Designing a minibinder against a putative nickel-responsive regulator

A histidine on a β-strand, with more histidines close by, was the signature residue of this site on a putative nickel-responsive regulator. Its ring could both form hydrogen bonds and lie against nonpolar side chains. All structures and binding changes below were computed predictions, not measurements.

Target: MSPITRFGISMDSKLLNRFDKLISEQGYSNRSEAFRDLVRDRLVKEEWESEELETVGTITIIYDHHKRELAETIIDHQHHRYDSIISTLHVHLDVHNCLEVLAVKGKAKDIKKIADELISTKGVKHGKLVMTSTGENL

Starting binder: GKPEEKIFKLNNLIVILIARPVKDKDSEENKEILELEKEYYREKFRRFGVSEEEIEEFVKTLEELFEKYGAQGVEIINFFKRYR

Structure prediction before any mutation:
Amino acid sequence: MSPITRFGISMDSKLLNRFDKLISEQGYSNRSEAFRDLVRDRLVKEEWESEELETVGTITIIYDHHKRELAETIIDHQHHRYDSIISTLHVHLDVHNCLEVLAVKGKAKDIKKIADELISTKGVKHGKLVMTSTGENL
Amino acid sequence: GKPEEKIFKLNNLIVILIARPVKDKDSEENKEILELEKEYYREKFRRFGVSEEEIEEFVKTLEELFEKYGAQGVEIINFFKRYR
């Protein structure tokens, strides 16, 4: 368990007041909780800019399963990149709409490439990469 | 009621089918989705080296669950065993 360090910050009063209002609206009970989350969020962004650091995310797509080229692309990625795919969730919304969620782990550059290739594939109606962290360095 | 679960260990894949009742089933849509999913999983599992006997067992089970619960009541989760 890491020790707790305390420190102080001096800040323009108007800026701090705006911050206090914002974090109160977000549900934080104190500045320390909010600040810690900001620091962690910034560190996660740095992990995603690293070419070699392991990171974690999800790729969510909605697509038409009738598009054979898309199905083959999805299968190809699972087969060729399965060292980066933890698991997938496949949900049938209707005959033309499937929801697929891929939990992924790997180098940020590789995950971004997988997401870009899937989301840009014809037949994918919408997709989003959510980037987070293993938590190891947070 | 708890959902019905079926677990398949297929070469380096672990596939879990989770099925529960849905309020609205469309039997024609259900049949169409089933045929697409059978084709998809046959191709996928062949690519991962799964035997034809195991593939057909999975497909038969998928068909039974789709008939009982409807396609929208069936969720498919796939884990890759080599992930550590």
């Amino acid at each position: 368990m890491s020790p707790i360090t305390r420190f102080g910050i001096s800040m323009d009063s108007k800026l701090l007041n705006r911050f206090d209002k914002l974090i109160s609206e977000q549900g934080y009970s104190n500045r320390s909780e909010a600040f810690r989350d900001l620091v962690r969020d910034r560190l996660v962004k740095e992990e995603w800019e690293s070419e070699e650091l392991e990171t974690v995310g999800t790729i969510t797509i909605i697509y038409d399963h009738h598009k054979r080229e898309l199905a083959e692309t999805i299968i190809d990625h699972q087969h060729h990149r399965y060292d980066s795919i933890i698991s997938t969730l496949h949900v049938h919304l209707d005959v033309h709409n499937c929801l697929e969620v891929l939990a992924v782990k790997g180098k940020a550059k590789d995950i971004k490439k997988i997401a870009d290739e899937l989301i840009s594939t014809k037949g994918v109606k919408h997709g989003k990469l959510v980037m987070t962290s293993t938590g190891e360095n947070l | 009621g708890k959902p019905e679960e079926k677990i398949f260990k297929l070469n380096n894949l672990i596939v879990i089918l989770i099925a529960r009742p849905v309020k609205d089933k469309d039997s024609e849509e259900n049949k169409e989705i089933l045929e697409l999913e059978k084709e998809y999983y046959r191709e996928k599992f062949r690519r991962f080296g799964v035997s034809e006997e195991e593939i057909e067992e999975f497909v038969k089970t998928l068909e039974e669950l789709f008939e009982k619960y409807g396609a929208q009541g069936v969720e498919i989760i796939n884990f890759f065993k080599r992930y550590r």

That histidine was the target's H92. The 84-residue binder laid its first helix across the site and paired its third strand with the target's strand around T88 and H90. Each variant was compared with the working design, the best so far. All mutations were in the binder.

1. E29R and F48Y changed the first helix, where E29 touched target D94 and V95, and F48 lay against target Q78, H79 and Y82. Predicted binding went down. R29 kept only V95, while Y48 hydrogen-bonded to the target backbone but left Y82. Removing a like-charge pairing with D94 evidently did not suffice.

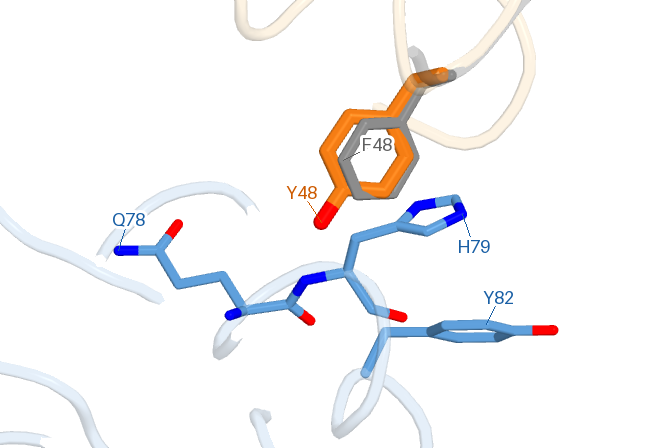
F48Y beside target Q78, H79 and Y82, with the old side chain gray, the new one orange and target residues blue. Dashes in these pictures mark polar contacts in a single prediction; the discussion ignores those that don't recur across predictions.

2. E43D, V74P and R82A altered residues touching, respectively, target E72 and I75, H92, and Y82 and D83. The predicted direction for binding was downward. D43 gained a salt bridge to target R68, but P74 and A82 lost their hydrogen bonds. Proline, lacking a backbone NH, probably suited the strand poorly.

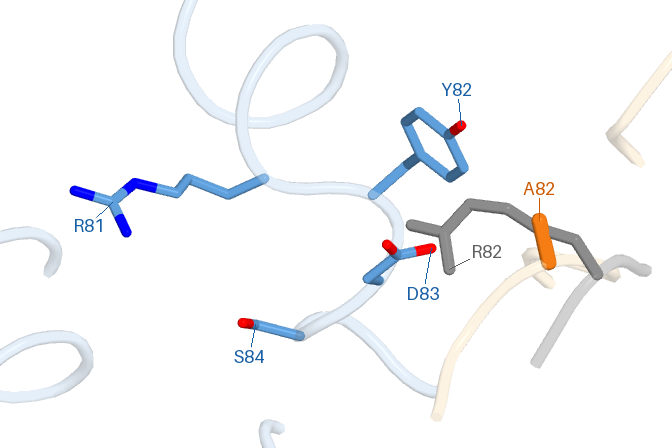
R82A with target R81, Y82, D83 and S84.

3. I33Y, E37D and E75A came together. Helical I33 touched target H92, D94 and V95, E37 bonded to target H65, H90 and H92, and strand residue E75 only grazed the target. Binding was expected to be stronger, and all three were kept. Y33 retained its neighbours and hydrogen-bonded to the target's L93–V95 backbone, plausibly outweighing D37's loss of H90.

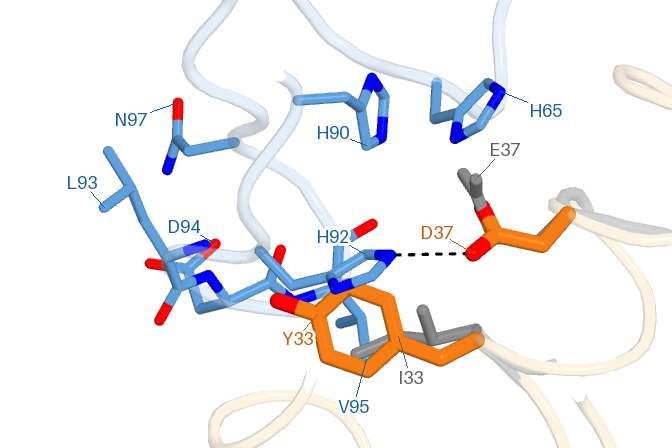
I33Y and E37D among target H65, H90, H92 and L93–V95.

4. A75E, F80D and R82K followed. A75 hardly reached the target, strand residue F80 nestled among target Q78, Y82, I85 and T88, and R82 bonded to target D83's backbone. The mutations impaired predicted binding. Neither D80 nor K82 held a steady contact, and a carboxylate was probably a poor fit for that largely nonpolar patch.

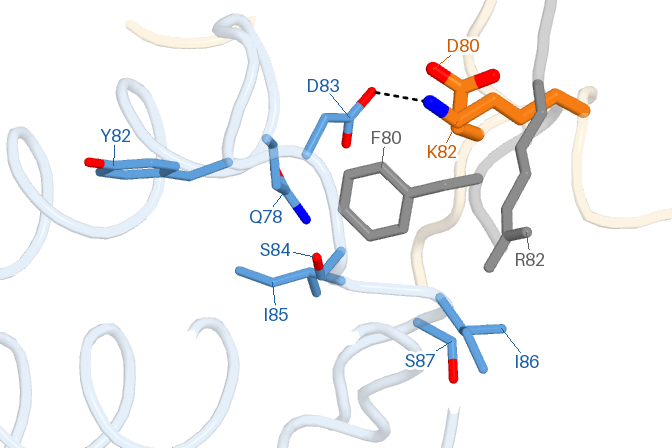
F80D and R82K near target Q78, Y82, D83 and I85.

5. L36I, Y40R and F80N replaced L36 beside target H65 and H66, Y40 against target H65, A71 and I75, and F80 in its patch. The modelled complex was far less stable. No reliable arrangement emerged, so contacts could not explain it, though both aromatic rings were gone.

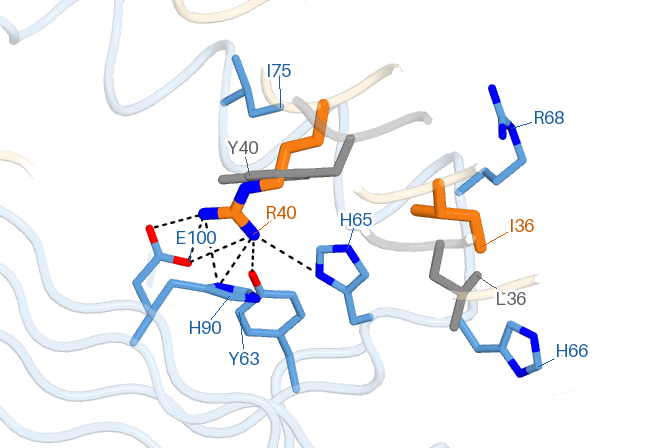
Y40R and L36I with target Y63, H65, H66 and I75.

6. L36E and A71I changed that same leucine and a loop alanine whose backbone bonded to target H92. Predicted binding went up, and both were carried forward. I71 kept the bond and added side-chain contact with H92. E36 touched only target H66, which binder Y33 and D37 now also engaged. Better coverage of these histidines may have helped.

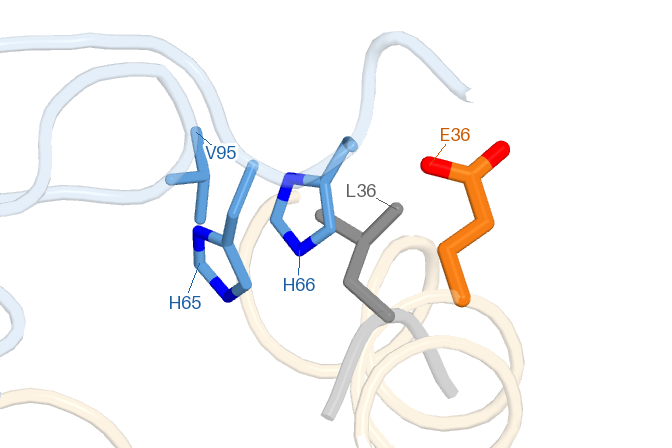
L36E beside target H65, H66 and V95.

7. Y33K, R47Y and F80M removed Y33 from target H66, V95 and H96, R47 from its salt bridge with target D76, and F80 from its patch. Predicted binding headed sharply downward. The binder found no dependable placement, leaving the cause unresolved.

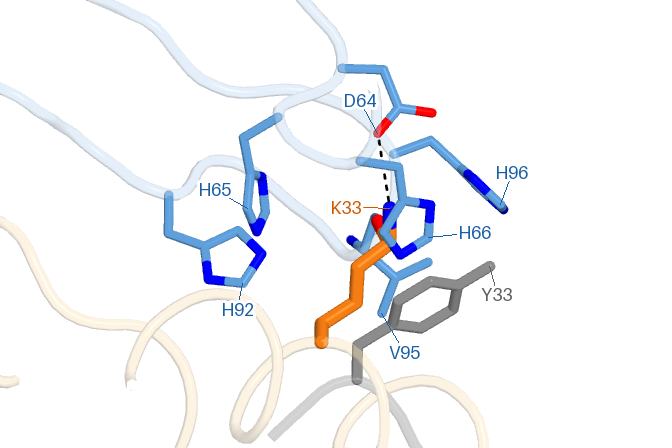
Y33K near target H66, H92, V95 and H96.

8. Y41N and F80W altered a helical tyrosine bonded to target H92 and a phenylalanine whose backbone also paired with target I86. Binding was expected to be much weaker. N41 lost steady contact. W80 occupied the patch but lost the I86 pairing, perhaps because of its bulk.

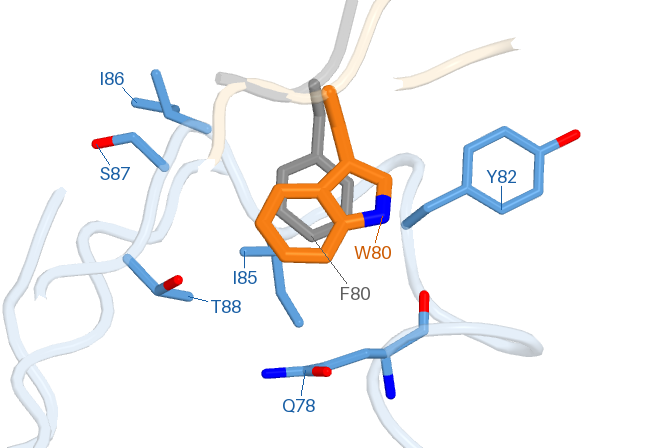
F80W with target Y82, I85, I86, S87 and T88.

9. E36L, F80V and Y83V changed E36 beside target H66, F80 again, and a loop tyrosine without steady contacts. They lowered predicted binding. L36 regained target H65, but binder D37 lost its H66 bond. V80 kept the strand pairing yet seemed too short to reach target I85 and T88.

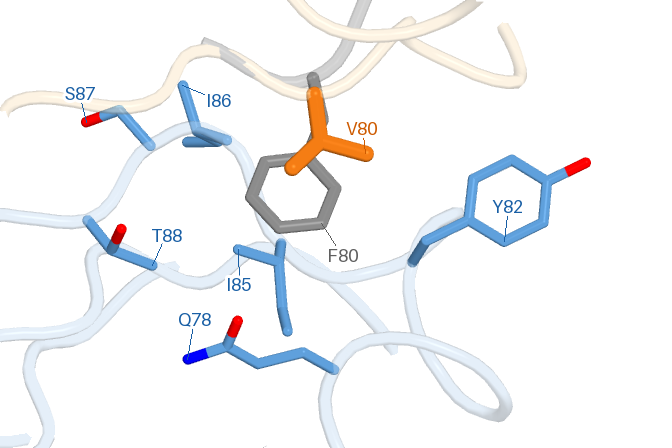
F80V with target Y82, I85, I86 and T88.

10. Y33R, E43D and Y83F replaced Y33 over target H66, V95 and H96, E43 beside target E72, and the unengaged Y83. The complex was predicted to be much less stable. R33 bonded to target L93's backbone but left H66 and H96, D43 scarcely reached target R68, and F83 met target I86. Arginine may have covered the histidines less well than a ring.

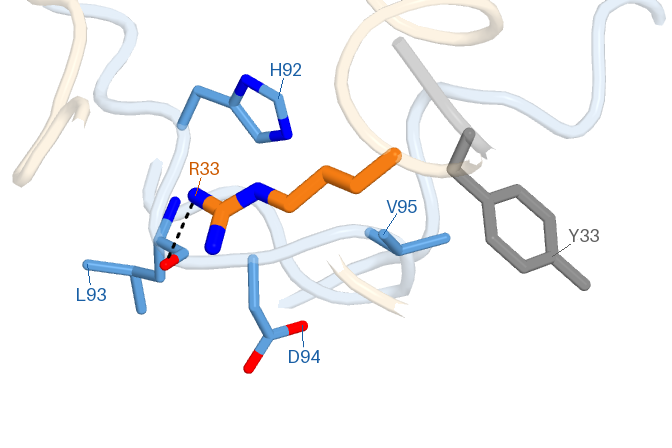
Y33R near target H92–V95, with the old binder laid onto the new pose.

11. E29T and F48M changed E29, which touched target V95 and bonded to H96, and F48, which rested on target Q78 and H79. Predicted binding fell steeply. The modelled placement was too uncertain to show which mutation mattered.

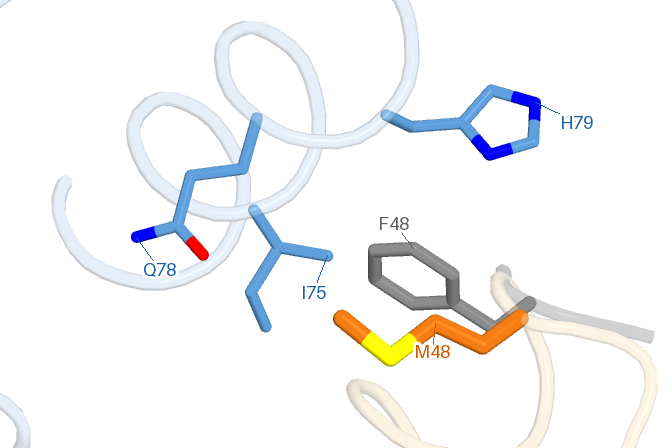
F48M near target I75, Q78 and H79.

12. Y33F, R47Y and Q72K altered Y33 by target V95, R47 paired with target D76, and loop residue Q72, bonded to target L93's backbone. The predicted trend was strongly downward. F33 shifted toward target H65 and H92, K72 lost the backbone bond, and Y47 held D76 by only a hydrogen bond. Losing charge pairing probably contributed.

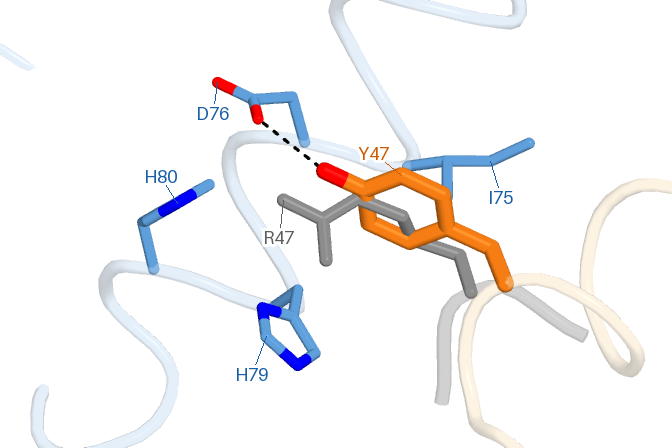
R47Y with target I75, D76, H79 and H80.

13. Q72H and Y83K changed that glutamine, which also touched target D94, and the free loop tyrosine. Far weaker binding was expected. K83 reached target Y82, while H72 kept D94 but lost the L93 bond. Binder Y40 also lost its bond to target Y63. These modest changes hardly explained so large a drop.

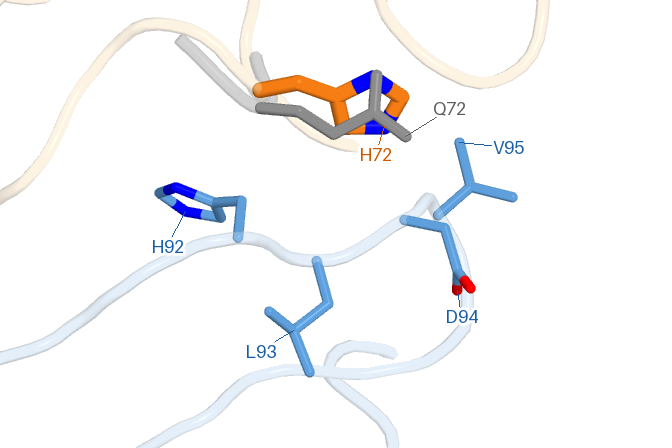
Q72H beside target H92, L93, D94 and V95.

14. E29A, F80Y and Y83D replaced E29 at target V95 and H96, F80 in its patch, and the unengaged Y83. They greatly impaired predicted binding. Y80 kept its contacts and added a bond to target Q78, and D83 in the binder stayed free. A29 lost H96 and only brushed V95, a possible cause.

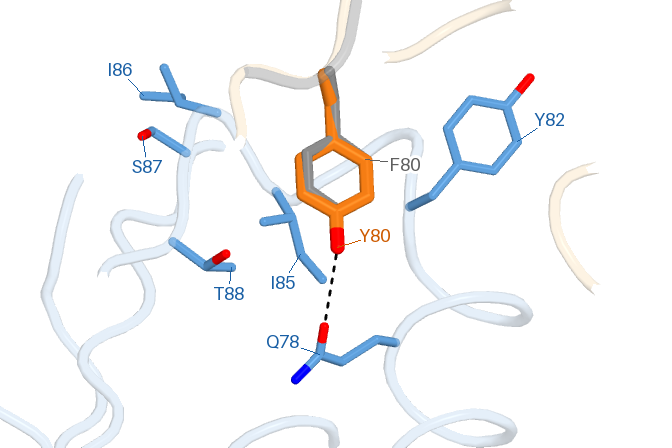
F80Y with target Q78, Y82, I85 and T88.

15. Y33F, Y40P and Q72L changed Y33 and Q72, both near target D94 and V95, and Y40, which bonded to target Y63 and touched H65, A71, I75 and H90. The modelled complex was far less stable. F33 kept only V95, P40 only H65, and L72 nothing steady. Proline probably strained the helix as well.

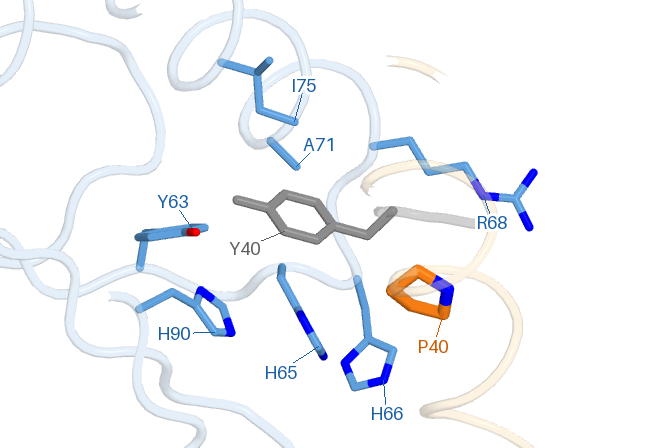
Y40P among target Y63, H65, A71, I75 and H90.

16. E39L, F79L and F80K altered E39 at target R68, F79 at target S87, and F80 at target Y82, I85 and T88. Predicted binding went down, and the binder shifted. L39 grazed R68, L79's backbone bonded to Y82, and K80 made no steady contact, again suggesting that charge did not suit this patch.

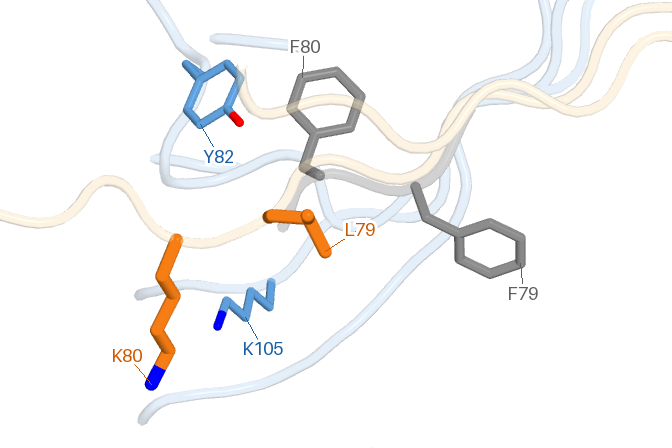
F80K and F79L with target Y82 and K105, the old binder laid onto the new pose.

17. I14L, E43L and F45Y changed two residues without steady target contacts and E43, which sat against the like-charged target E72. The predicted direction was upward, and all three were kept. L14 and Y45 remained off the interface, L43 leaned on target R68, and binder K44 gained a salt bridge to target E100. Relief of charge repulsion was a plausible reason.

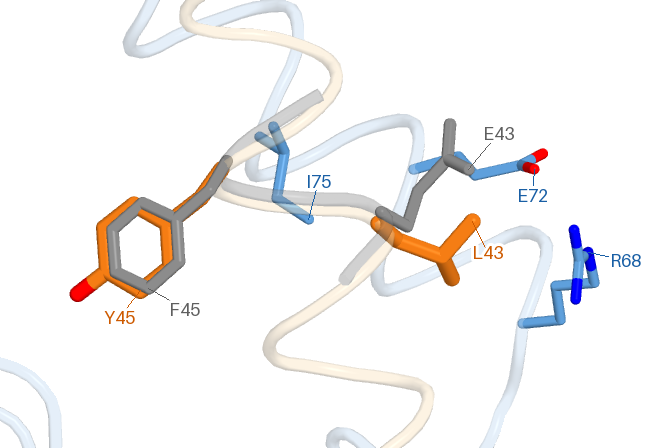
E43L and F45Y with target R68, E72 and I75.

18. Y40T, F48L and Y83K replaced the broadly engaged Y40, F48 against target Q78, H79 and Y82, and the free Y83. Binding was expected to be much weaker. T40 held only target H65's backbone, L48 only Y82, and K83 nothing steady. The smaller side chains probably left too much surface uncovered.

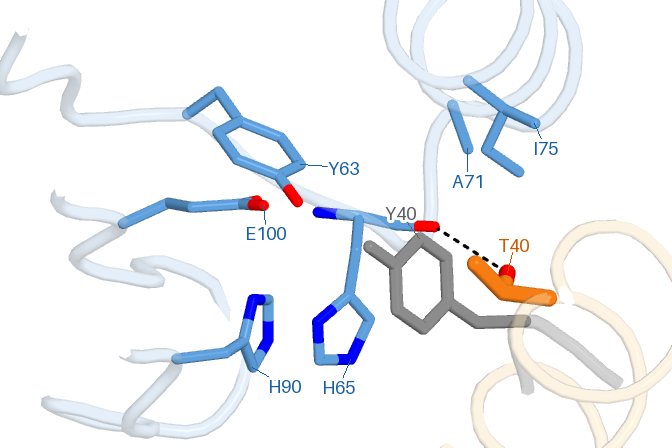
Y40T near target Y63, H65, A71, I75 and H90.

The best design was variant 17, carrying I14L, I33Y, L36E, E37D, E43L, F45Y, A71I and E75A. Its interface was confidently modelled, and its predicted binding far exceeded the starting binder's.

Final binder: GKPEEKIFKLNNLLVILIARPVKDKDSEENKEYLEEDKEYYRLKYRRFGVSEEEIEEFVKTLEELFEKYGIQGVAIINFFKRYR

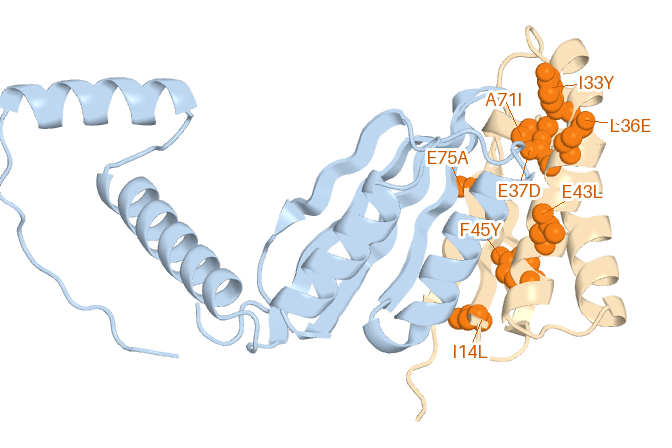
The final complex, with the target pale blue, the binder pale orange and side chains changed from the start as orange spheres.

Because mutations always came in groups, each position's role was inferred. The predictions favored aromatic binder residues: Y33 over target H66, V95 and H96, Y40 between target Y63 and I75, F48 against target Q78, H79 and Y82, and F80 against target Y82, I85 and T88. Around these, they favored polar partners: binder E29 near target V95 and H96, D37 for target H65 and H66, Y41 for target H92, Q72 by target D94, and K44 and R47 for target E100 and D76. Nonpolar side chains suited binder positions 43 and 71, with the third strand's backbone paired to the target. The predictions disfavored proline in the helix or strand, an acid at binder position 43, charge at 80, and replacing the four aromatic anchors, even with similar rings.